Editing a minibinder against a fungal ketoreductase domain-containing protein

The target is a ketoreductase (KR) domain-containing protein from the Sordariomycetes, and the sequence used here may be a single domain of it.

Target sequence: MELFDCSPQKYASFPHWLRRQLFESPRPVSDVDLTGKVAIVTGANQGIGFEVADQLLTLKVSKLIIGARNEEKGKSAAKILEAKHKLTPGSIEVWKLDMLDYATITRFAERASQLNNLDIAVLNAGIFRKNMIISELTGHEEDIQTNYLSTVLLTLLLLPTLESKKRAANLPGRLTIVSSDMSGMTKFVEQDGDPLLATLDNRDAKWDAFERYGTSKLLGQLFLAELATHVSPSAVIINAANPGLCHGSGLSRDVEGEGIAYRAAMALYFGLLGRKPAVGAYVVMNAALKQGEKSHGQAIDGNKIRPMGPFVYSPKSAEVTRRLWKETMKELSFANVEVGGRV

The site draws on two stretches of the target. One supplies helical residues F14, P15, L18, R19, L22 and F23, followed by loop residues E24 and S25. The other supplies helical residues A261, Y262, A265, L268, Y269, L272 and L273.

The binder is a 94-residue miniprotein that faces this site with two helices.

Starting design: MSEELKKLKVAFIELVLKNFKEEIDETLNFVKTATKEEAEKAFRRMARNYDKARNIIIAVFGDPEELKDLKKKYLDELNRLFDDFKKKYDRLAN

Structure prediction before any mutation:
């Protein structure tokens, strides 16, 4: 049965990306009532994550938790949302979450495990580093650390909470990872590296920030595709969302160090092509709330199941995913993570 | 302005118009089996897409006198595509 409306190669192409960016109109989720539901959104103090938080509240989510590296910015965002939705001050919980620090992630997940229920998790926290930065805490390059390793850690640690709480309701938990179309635009030159993660940490390799960001998101897609074979969609539906190019994204802010002409060109580009963050959030909300079991292990764009990066479907993907999985589980073994039914 | 930059602008706008025509074709196919409300929403979406394409053509070519004829050419082509869409839509939705 045909799952996609276009091939992975066509989906990753510039003509197809441009058509989606300009002319597709993702629709808001408006026919869902989240009364009684509990949601977590990471990276919610601004941008797409803030808009996801706002849209969850519009749908009447009963409890909203936002994860923030800077708690004060998180509290400021929460106050804006509380005022808009006429909530009692302090109703939105702000929890510390620094994706560069595994200890904050484990504490965050432990706190989540104590909730009466957790229905929805949207993992939106991510970064784009203009220059290569190695994390002093972990020794990994920071795009890989945040966008891949720490996102996987948080995913794995939240799964038991999402699964156990849903047993009482007989409905699956839902976890959506915010990914990117740039996953299909990377050459992924490190694919033959062994160990793969150590190859990505090589400070002597030529640095290309856009390639690295795309690779960090592609690794997430490889991991998700494998993870989905270990987790029943009746327990938790795990998918990804590609929200498109949005105004005020981390990518737009990271060009500030460039010359005046380049900054002017990028400002025009984002002005002509960029989406409002609220529209990017429509894609995330669709993935989290409207997609059924067929979306398990898949990416969502334009309110549809769409291809991941073409590498995911290549002949080399199975072997690379096996190495990535083994290395990732070893890296995260300190947290006693387990995946799948009988593991 | 360099001839290379002018060629790049033309190539980009031709891609925008090709994509707009594909949106038209898919929308007309959808309307064949759509309810009245669905068809009206699809029409409004195409009108917004027309406005986006128009604004892109204006912004890309700008106001330089040397690009005035190219800007007019592509605005006229966009208008022709949308007028044709409207005629076909009226036949399918009514």
């Amino acid at each position: 049965m045909e799952l996609f409306d276009c091939s992975p190669q066509k989906y990753a192409s510039f003509p197809h990306w441009l058509r989606r960016q300009l002319f597709e109109s993702p629709r808001p989720v408006s026919d869902v009532d989240l009364t009684g539901k509990v949601a977590i959104v990471t990276g919610a103090n601004q941008g797409i994550g803030f808009e996801v938080a706002d849209q969850l509240l519009t749908l009447k989510v009963s409890k909203l938790i936002i994860g923030a590296r800077n708690e004060e910015k998180g509290k400021s965002a929460a106050k804006i949302l509380e005022a808009k939705h006429k909530l009692t001050p302090g109703s939105i919980e702000v929890w510390k979450l620094d994706m560069l620090d595994y200890a904050t992630i484990t504490r965050f997940a432990e706190r989540a495990s104590q909730l009466n229920n957790l229905d929805i998790a949207v993992l939106n926290a991510g970064i784009f580093r203009k220059n290569m930065i190695i994390s002093e805490l972990t020794g990994h390059e920071e795009d890989i650390q945040t966008n891949y390793l720490s996102t996987v850690l948080l995913t794995l640690l939240l799964l038991p909470t999402l699964e156990s709480k849903k047993r009482a309701a007989n409905l699956p938990g839902r976890l959506t990872i915010v990914s990117s179309d740039m996953s299909g635009m990377t050459k992924f030159v490190e694919q033959d590296g062994d160990p793969l993660l150590a190859t990505l940490d090589n400070r002597d390799a030529k640095w290309d920030a856009f390639e690295r960001y795309g690779t960090s998101k592609l690794l997430g897609q490889l991991f998700l595709a494998e993870l989905a074979t270990h987790v029943s969609p009746s327990a938790v539906i795990i998918n990804a969302a590609n929200p498109g190019l949005c105004h005020g994204s981390g990518l737009s802010r990271d060009v500030e160090g460039e010359g005046i002409a380049y900054r002017a060109a990028m400002a025009l580009y984002f002005g002509l092509l960029g989406r409002k963050p609220a529209v990017g959030a429509y894609v995330v909300m669709n993935a989290a709330l409207k997609q059924g079991e067929k979306s398990h292990g898949q990416a969502i764009d334009g309110n549809k199941i769409r291809p991941m990066g073409p590498f995911v479907y290549s002949p080399k993907s199975a072997e690379v995913t096996r190495r990535l999985w083994k290395e990732t589980m070893k890296e995260l073994s300190f947290a006693n993570v387990e995946v799948g039914g009988r593991v | 302005m360099s001839e290379e930059l002018k060629k790049l602008k033309v190539a980009f706008i031709e891609l925008v118009l090709k994509n707009f025509k594909e949106e038209i074709d898919e929308t007309l196919n959808f309307v064949k089996t759509a309810t009245k409300e669905e068809a009206e929403k699809a029409f409004r979406r195409m009108a917004r897409n027309y406005d986006k394409a128009r604004n892109i053509i204006i912004a890309v070519f700008g106001d330089p006198e040397e690009l005035k004829d190219l800007k007019k050419k592509y605005l006229d082509e966009l208008n022709r595509l949308f007028d044709d869409f409207k005629k076909k839509y009226d036949r399918l939705a009514n």

All structures and binding outcomes described here are computed, and none is measured. Each mutant is made by editing the best design so far.

Problem: What happens with V16E and E23W, both in the binder's first helix?

Solution: Predicted affinity is far lower, and the starting design stays. There, V16 rests on target L22, while E23 forms a salt bridge with target R19 and lies against target F23. The mutant cannot be placed reliably. A charge beside a leucine and the loss of an ion pair could each be costly, but their effects cannot be separated.

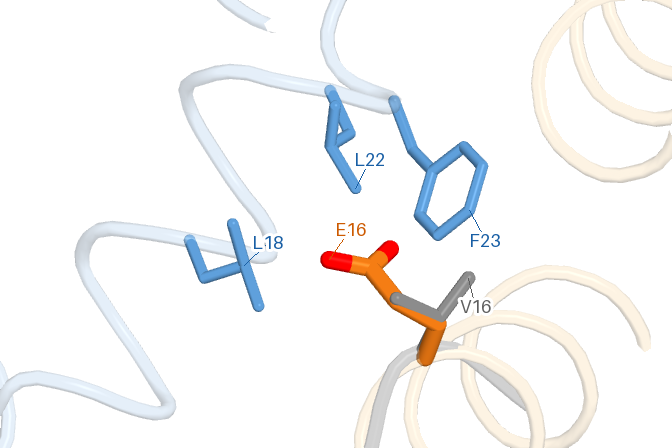
V16E, laid onto the earlier pose near target L18, L22 and F23, with the old side chain gray, the new one orange and target residues blue. Only one of the repeated predictions is pictured each time, with dashes for its possible hydrogen bonds; the text goes by what most predictions agree on, which may be fewer bonds.

Problem: How do A53R and I56L, in the second helix, affect the complex?

Solution: They are predicted to destabilize it greatly and are dropped. Beforehand, A53 touches target F23 and I56 touches target L22; afterwards, no dependable pose emerges. Arginine may be too long and polar for alanine's place beside the ring, though the leucine could also contribute.

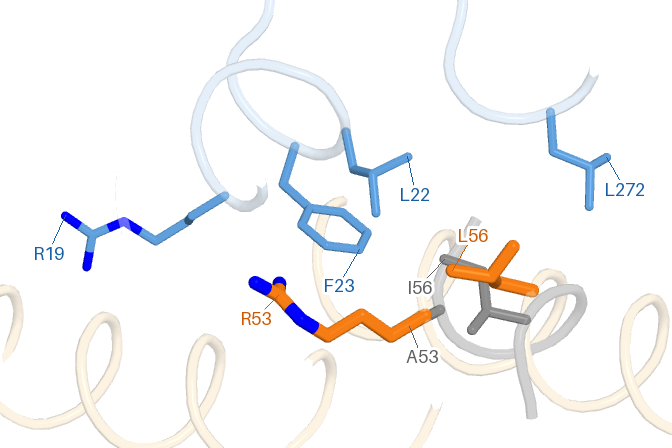
I56L and A53R with target R19, L22, F23 and L272.

Problem: What does K52I, in the second helix, do alone?

Solution: Computed binding goes down sharply, so lysine stays. K52 donates a hydrogen bond to the backbone of target L22, which an isoleucine side chain cannot do. The mutant's placement is uncertain, but this position may suit a flexible, polar-tipped residue better than a branched hydrocarbon.

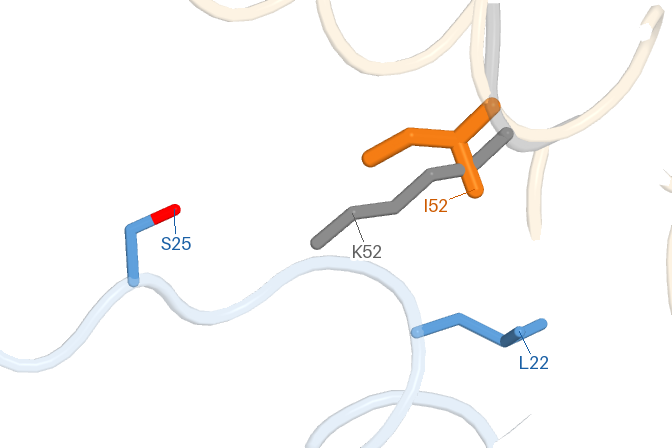
K52I with target L22 and S25.

Problem: What follows from L15M in the first helix and I56W in the second?

Solution: The mutant is predicted to bind worse and is set aside. L15 contacts target F14, P15 and L18, whereas M15 keeps only L18. W56 lies against target L22 and L272 and hydrogen-bonds to the L22 backbone. The binder shifts: its F12 moves from target L18 to L272, and its N19 loses target P15 and F23. New contacts form too, including binder L8 with target A265, but apparently do not make up for the losses.

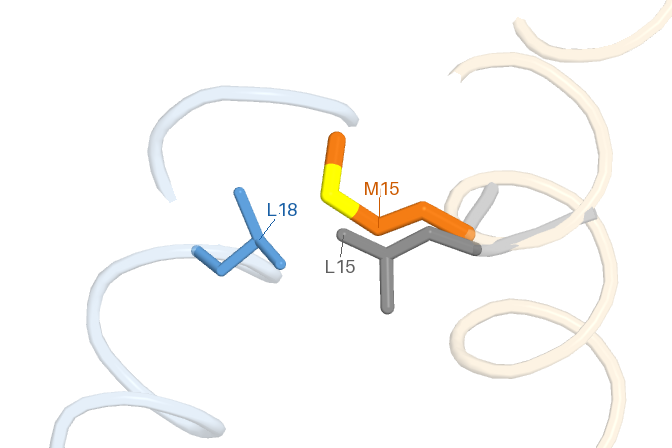
L15M beside target L18, with the old binder laid onto the new pose.

Problem: How does E26Y, in the first helix, fare?

Solution: Predicted affinity is lower, and the edit is not kept. E26 forms a salt bridge with target R19, which tyrosine only grazes. Losing that charge pairing is the likely cost.

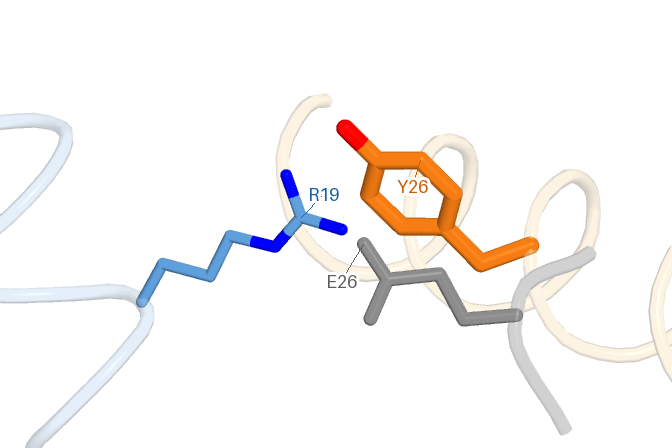
E26Y with target R19.

Problem: What is the effect of A53E and A59V in the second helix?

Solution: The pair is predicted to destabilize the complex severely, so the starting design remains. A53 sits against target F23 and A59 against target L272, and the mutant has no trustworthy pose. As with arginine, a larger, charged residue at binder position 53 may fit poorly, but valine could also crowd its neighbor.

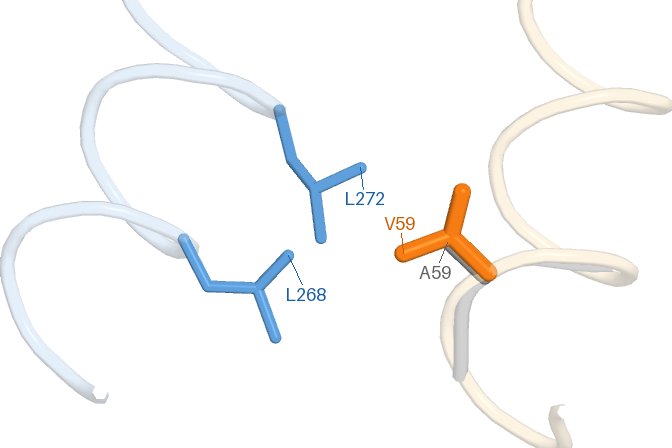
A59V, laid onto the earlier pose, with target L268 and L272.

Problem: What does I56V do in the second helix?

Solution: Computed binding goes up, and this mutant becomes the best design so far. I56 presses on target L22, whereas the shorter V56 only brushes it, and binder K52 now settles against that leucine. Removing one carbon may give the helix room to seat more comfortably.

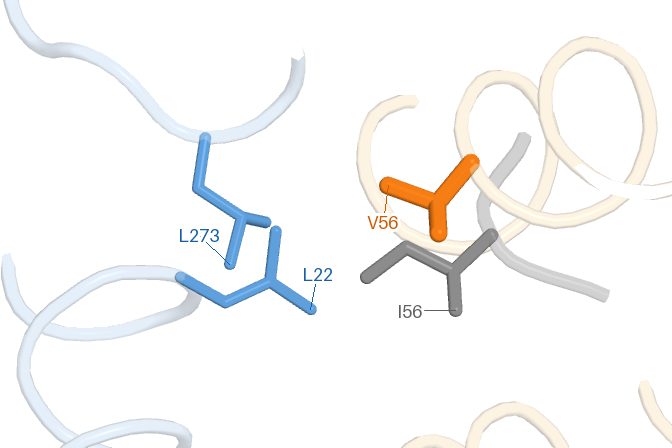
I56V with target L22 and L273.

Problem: With V56 in place, what does K52I do?

Solution: The mutant is predicted to bind far worse, and K52 is retained. Lysine lies against target L22, while isoleucine contacts both L22 and F23, and binder R48 gains a hydrogen bond to target S25. These contacts do not explain the drop, although it agrees with the earlier K52I result.

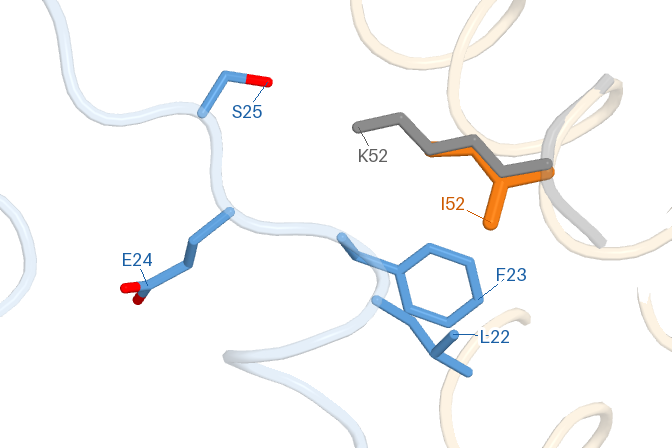
K52I with target L22, F23, E24 and S25.

Problem: What comes of K9Y and E23Q in the first helix?

Solution: They are predicted to stabilize the complex, and both join V56 in the best design so far. K9 has no lasting target contact, but Y9 lies across target A265, L268 and Y269. Binder L5 also reaches target A261 and A265, and binder K52 hydrogen-bonds to target S25. Q23 touches target R19 and F23 but gives up the salt bridge; binder E22 loses its own bridge to R19, and binder F20 leaves target F23. Covering the second hydrophobic stretch plausibly outweighs these losses, though neither edit is tested alone.

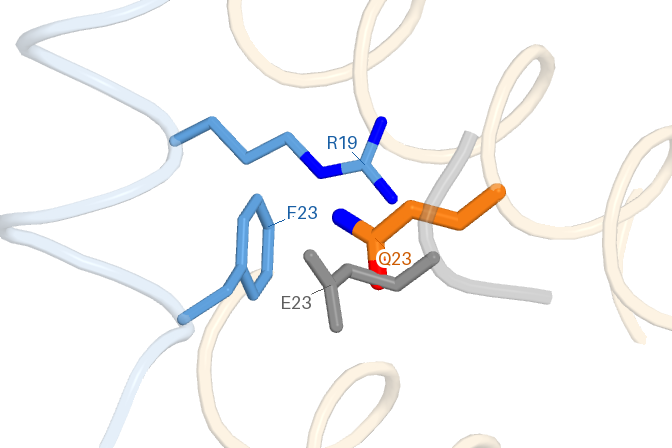
E23Q with target R19 and F23.

Problem: What happens when the reversal Q23E is combined with K52I?

Solution: Computed binding goes down, and neither edit is carried forward. Binder E23 and E22 regain their salt bridges with target R19. I52 keeps lysine's contacts with target L22 and F23 but lacks its hydrogen bond to S25. Binder Y9 also loses target A265, and binder V56 loses target L22. Its earlier results make K52I the likelier cause.

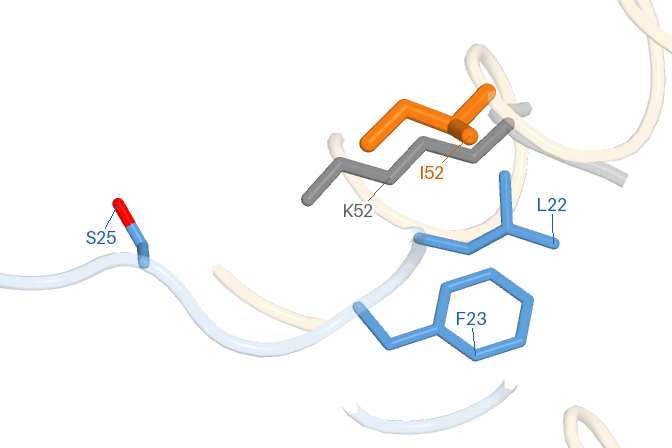
K52I with target L22, F23 and S25.

Problem: How do N19L in the first helix and R45K in the second fare?

Solution: Predicted affinity is lower, so both are discarded. N19 touches target R19 and F23, and leucine adds target L18. R45 has no consistent partner, and K45 only skims target F23. Meanwhile, binder L5 loses target A265, and binder L8 loses target Y262 and its backbone hydrogen bond to target Y269. The local gain may come at the expense of the start of the first helix.

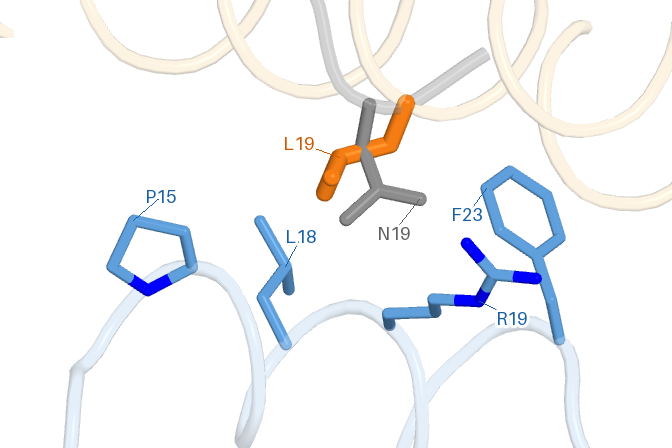
N19L with target P15, L18, R19 and F23.

Problem: What if R45K is paired with Q23E?

Solution: This mutant is predicted to bind worse, leaving the best design so far unchanged. The salt bridges from binder E22 and E23 to target R19 return, and K45 again hardly reaches target F23. However, binder L8 and Y9 both lose hold of target Y269, which may be the cost. R45K is common to this mutant and the previous one, but is never isolated.

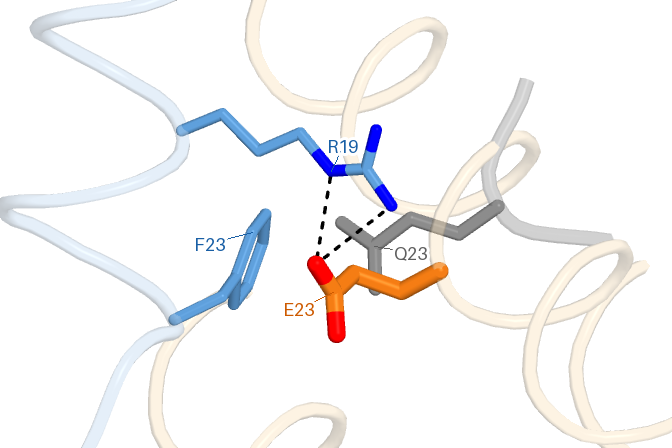
Q23E with target R19 and F23.

Problem: What do Y9I and K52Y do together?

Solution: They are predicted to destabilize the complex greatly and are rejected. Y9 covers target A265, L268 and Y269, while K52 contacts target L22 and F23 and hydrogen-bonds to S25. No reliable pose is found for the mutant. Disturbing both stretches of the site at once may be responsible.

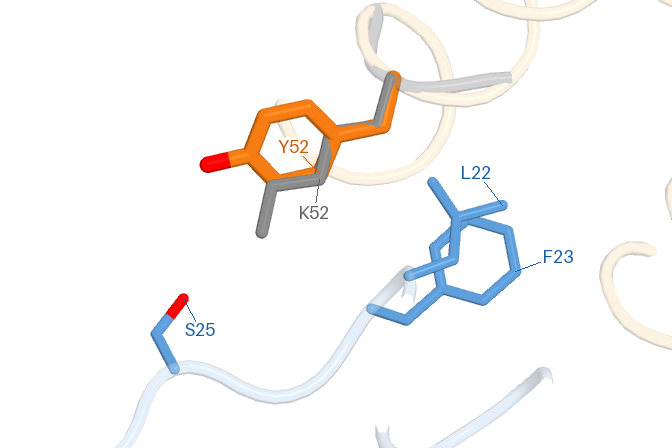
K52Y, laid onto the earlier pose, with target L22, F23 and S25.

Problem: What results from L8V in the first helix and A53G in the second?

Solution: Computed binding goes down steeply, and neither edit is kept. L8 contacts target A261, Y262 and A265, with a backbone hydrogen bond to Y269; V8 reaches only target A261 and A264. G53 retains little of alanine's contact with target F23. Binder L5 and Y9 lose contacts as well. Both replacements are smaller and less favorable in helices, so poorer filling and weaker helices are plausible reasons.

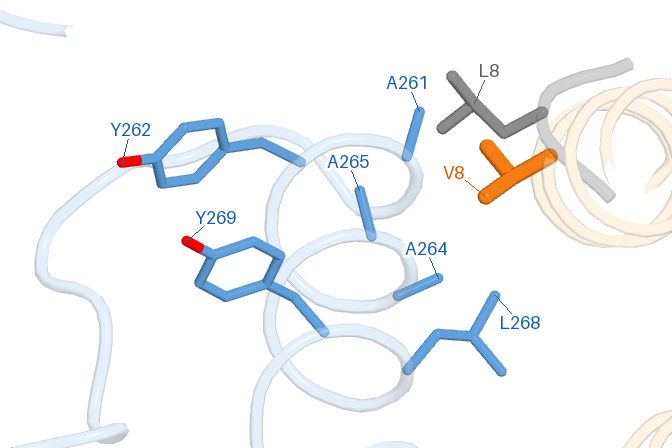
L8V with target A261, Y262, A264, A265, L268 and Y269.

Problem: How does Q23E fare alongside E26D?

Solution: Predicted affinity is higher, making this the best design so far. E23 keeps glutamine's contacts and adds a salt bridge to target R19, while the shorter D26 preserves the bridge that E26 makes. Binder E22 gains a salt bridge and a backbone hydrogen bond with R19, and binder F20 returns to target F23. Unlike the other Q23E mutants, this one keeps the contacts of binder L8 and Y9 intact. Aspartate may help the acids fit around the arginine, though the gain belongs to the pair of edits.

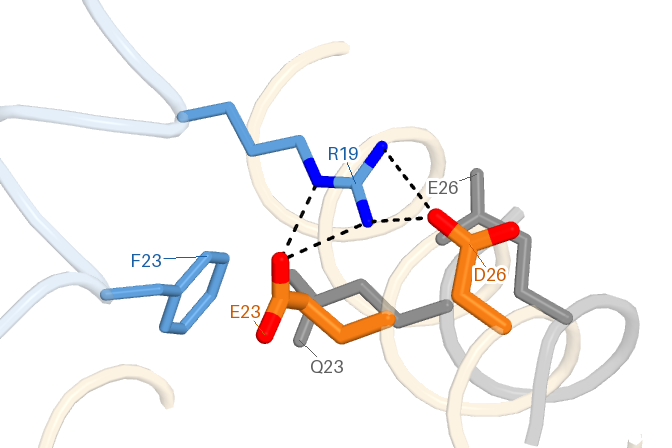
Q23E and E26D with target R19 and F23.

This last mutant is the best overall and is predicted to bind far better than the start, with a confidently modelled interface. It carries K9Y, E26D and I56V, with position 23 back to glutamate.

Final design: MSEELKKLYVAFIELVLKNFKEEIDDTLNFVKTATKEEAEKAFRRMARNYDKARNVIIAVFGDPEELKDLKKKYLDELNRLFDDFKKKYDRLAN

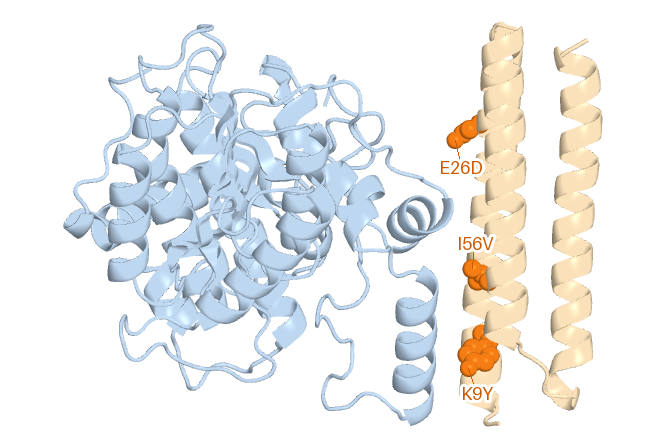
The whole final complex, with the target pale blue, the binder pale orange and side chains that differ from the start as orange spheres.

The predictions favor a binder that covers both hydrophobic stretches and places acids around target R19. Binder L5, L8 and an aromatic Y9 cover the target helix from A261 to Y269, and binder F12 spans target L18, Y269 and L273. Nonpolar binder L15, V16 and F20 follow the target from F14 to F23, while binder N19 hydrogen-bonds to the backbone of target P15. Binder E22, E23 and D26 supply the negative charge. On the second helix, the predictions favor lysine at 52, valine at 56 and, on the evidence of paired edits, alanine at 53 and 59.

The clearest things to avoid are isoleucine at binder position 52 and tyrosine in place of the acid at 26. Paired edits also caution against charge at 16 or 53, tryptophan at 56, and smaller residues at 8, 9 or 53. Extra contacts at one position do not ensure higher predicted affinity, especially when the rest of the interface loosens.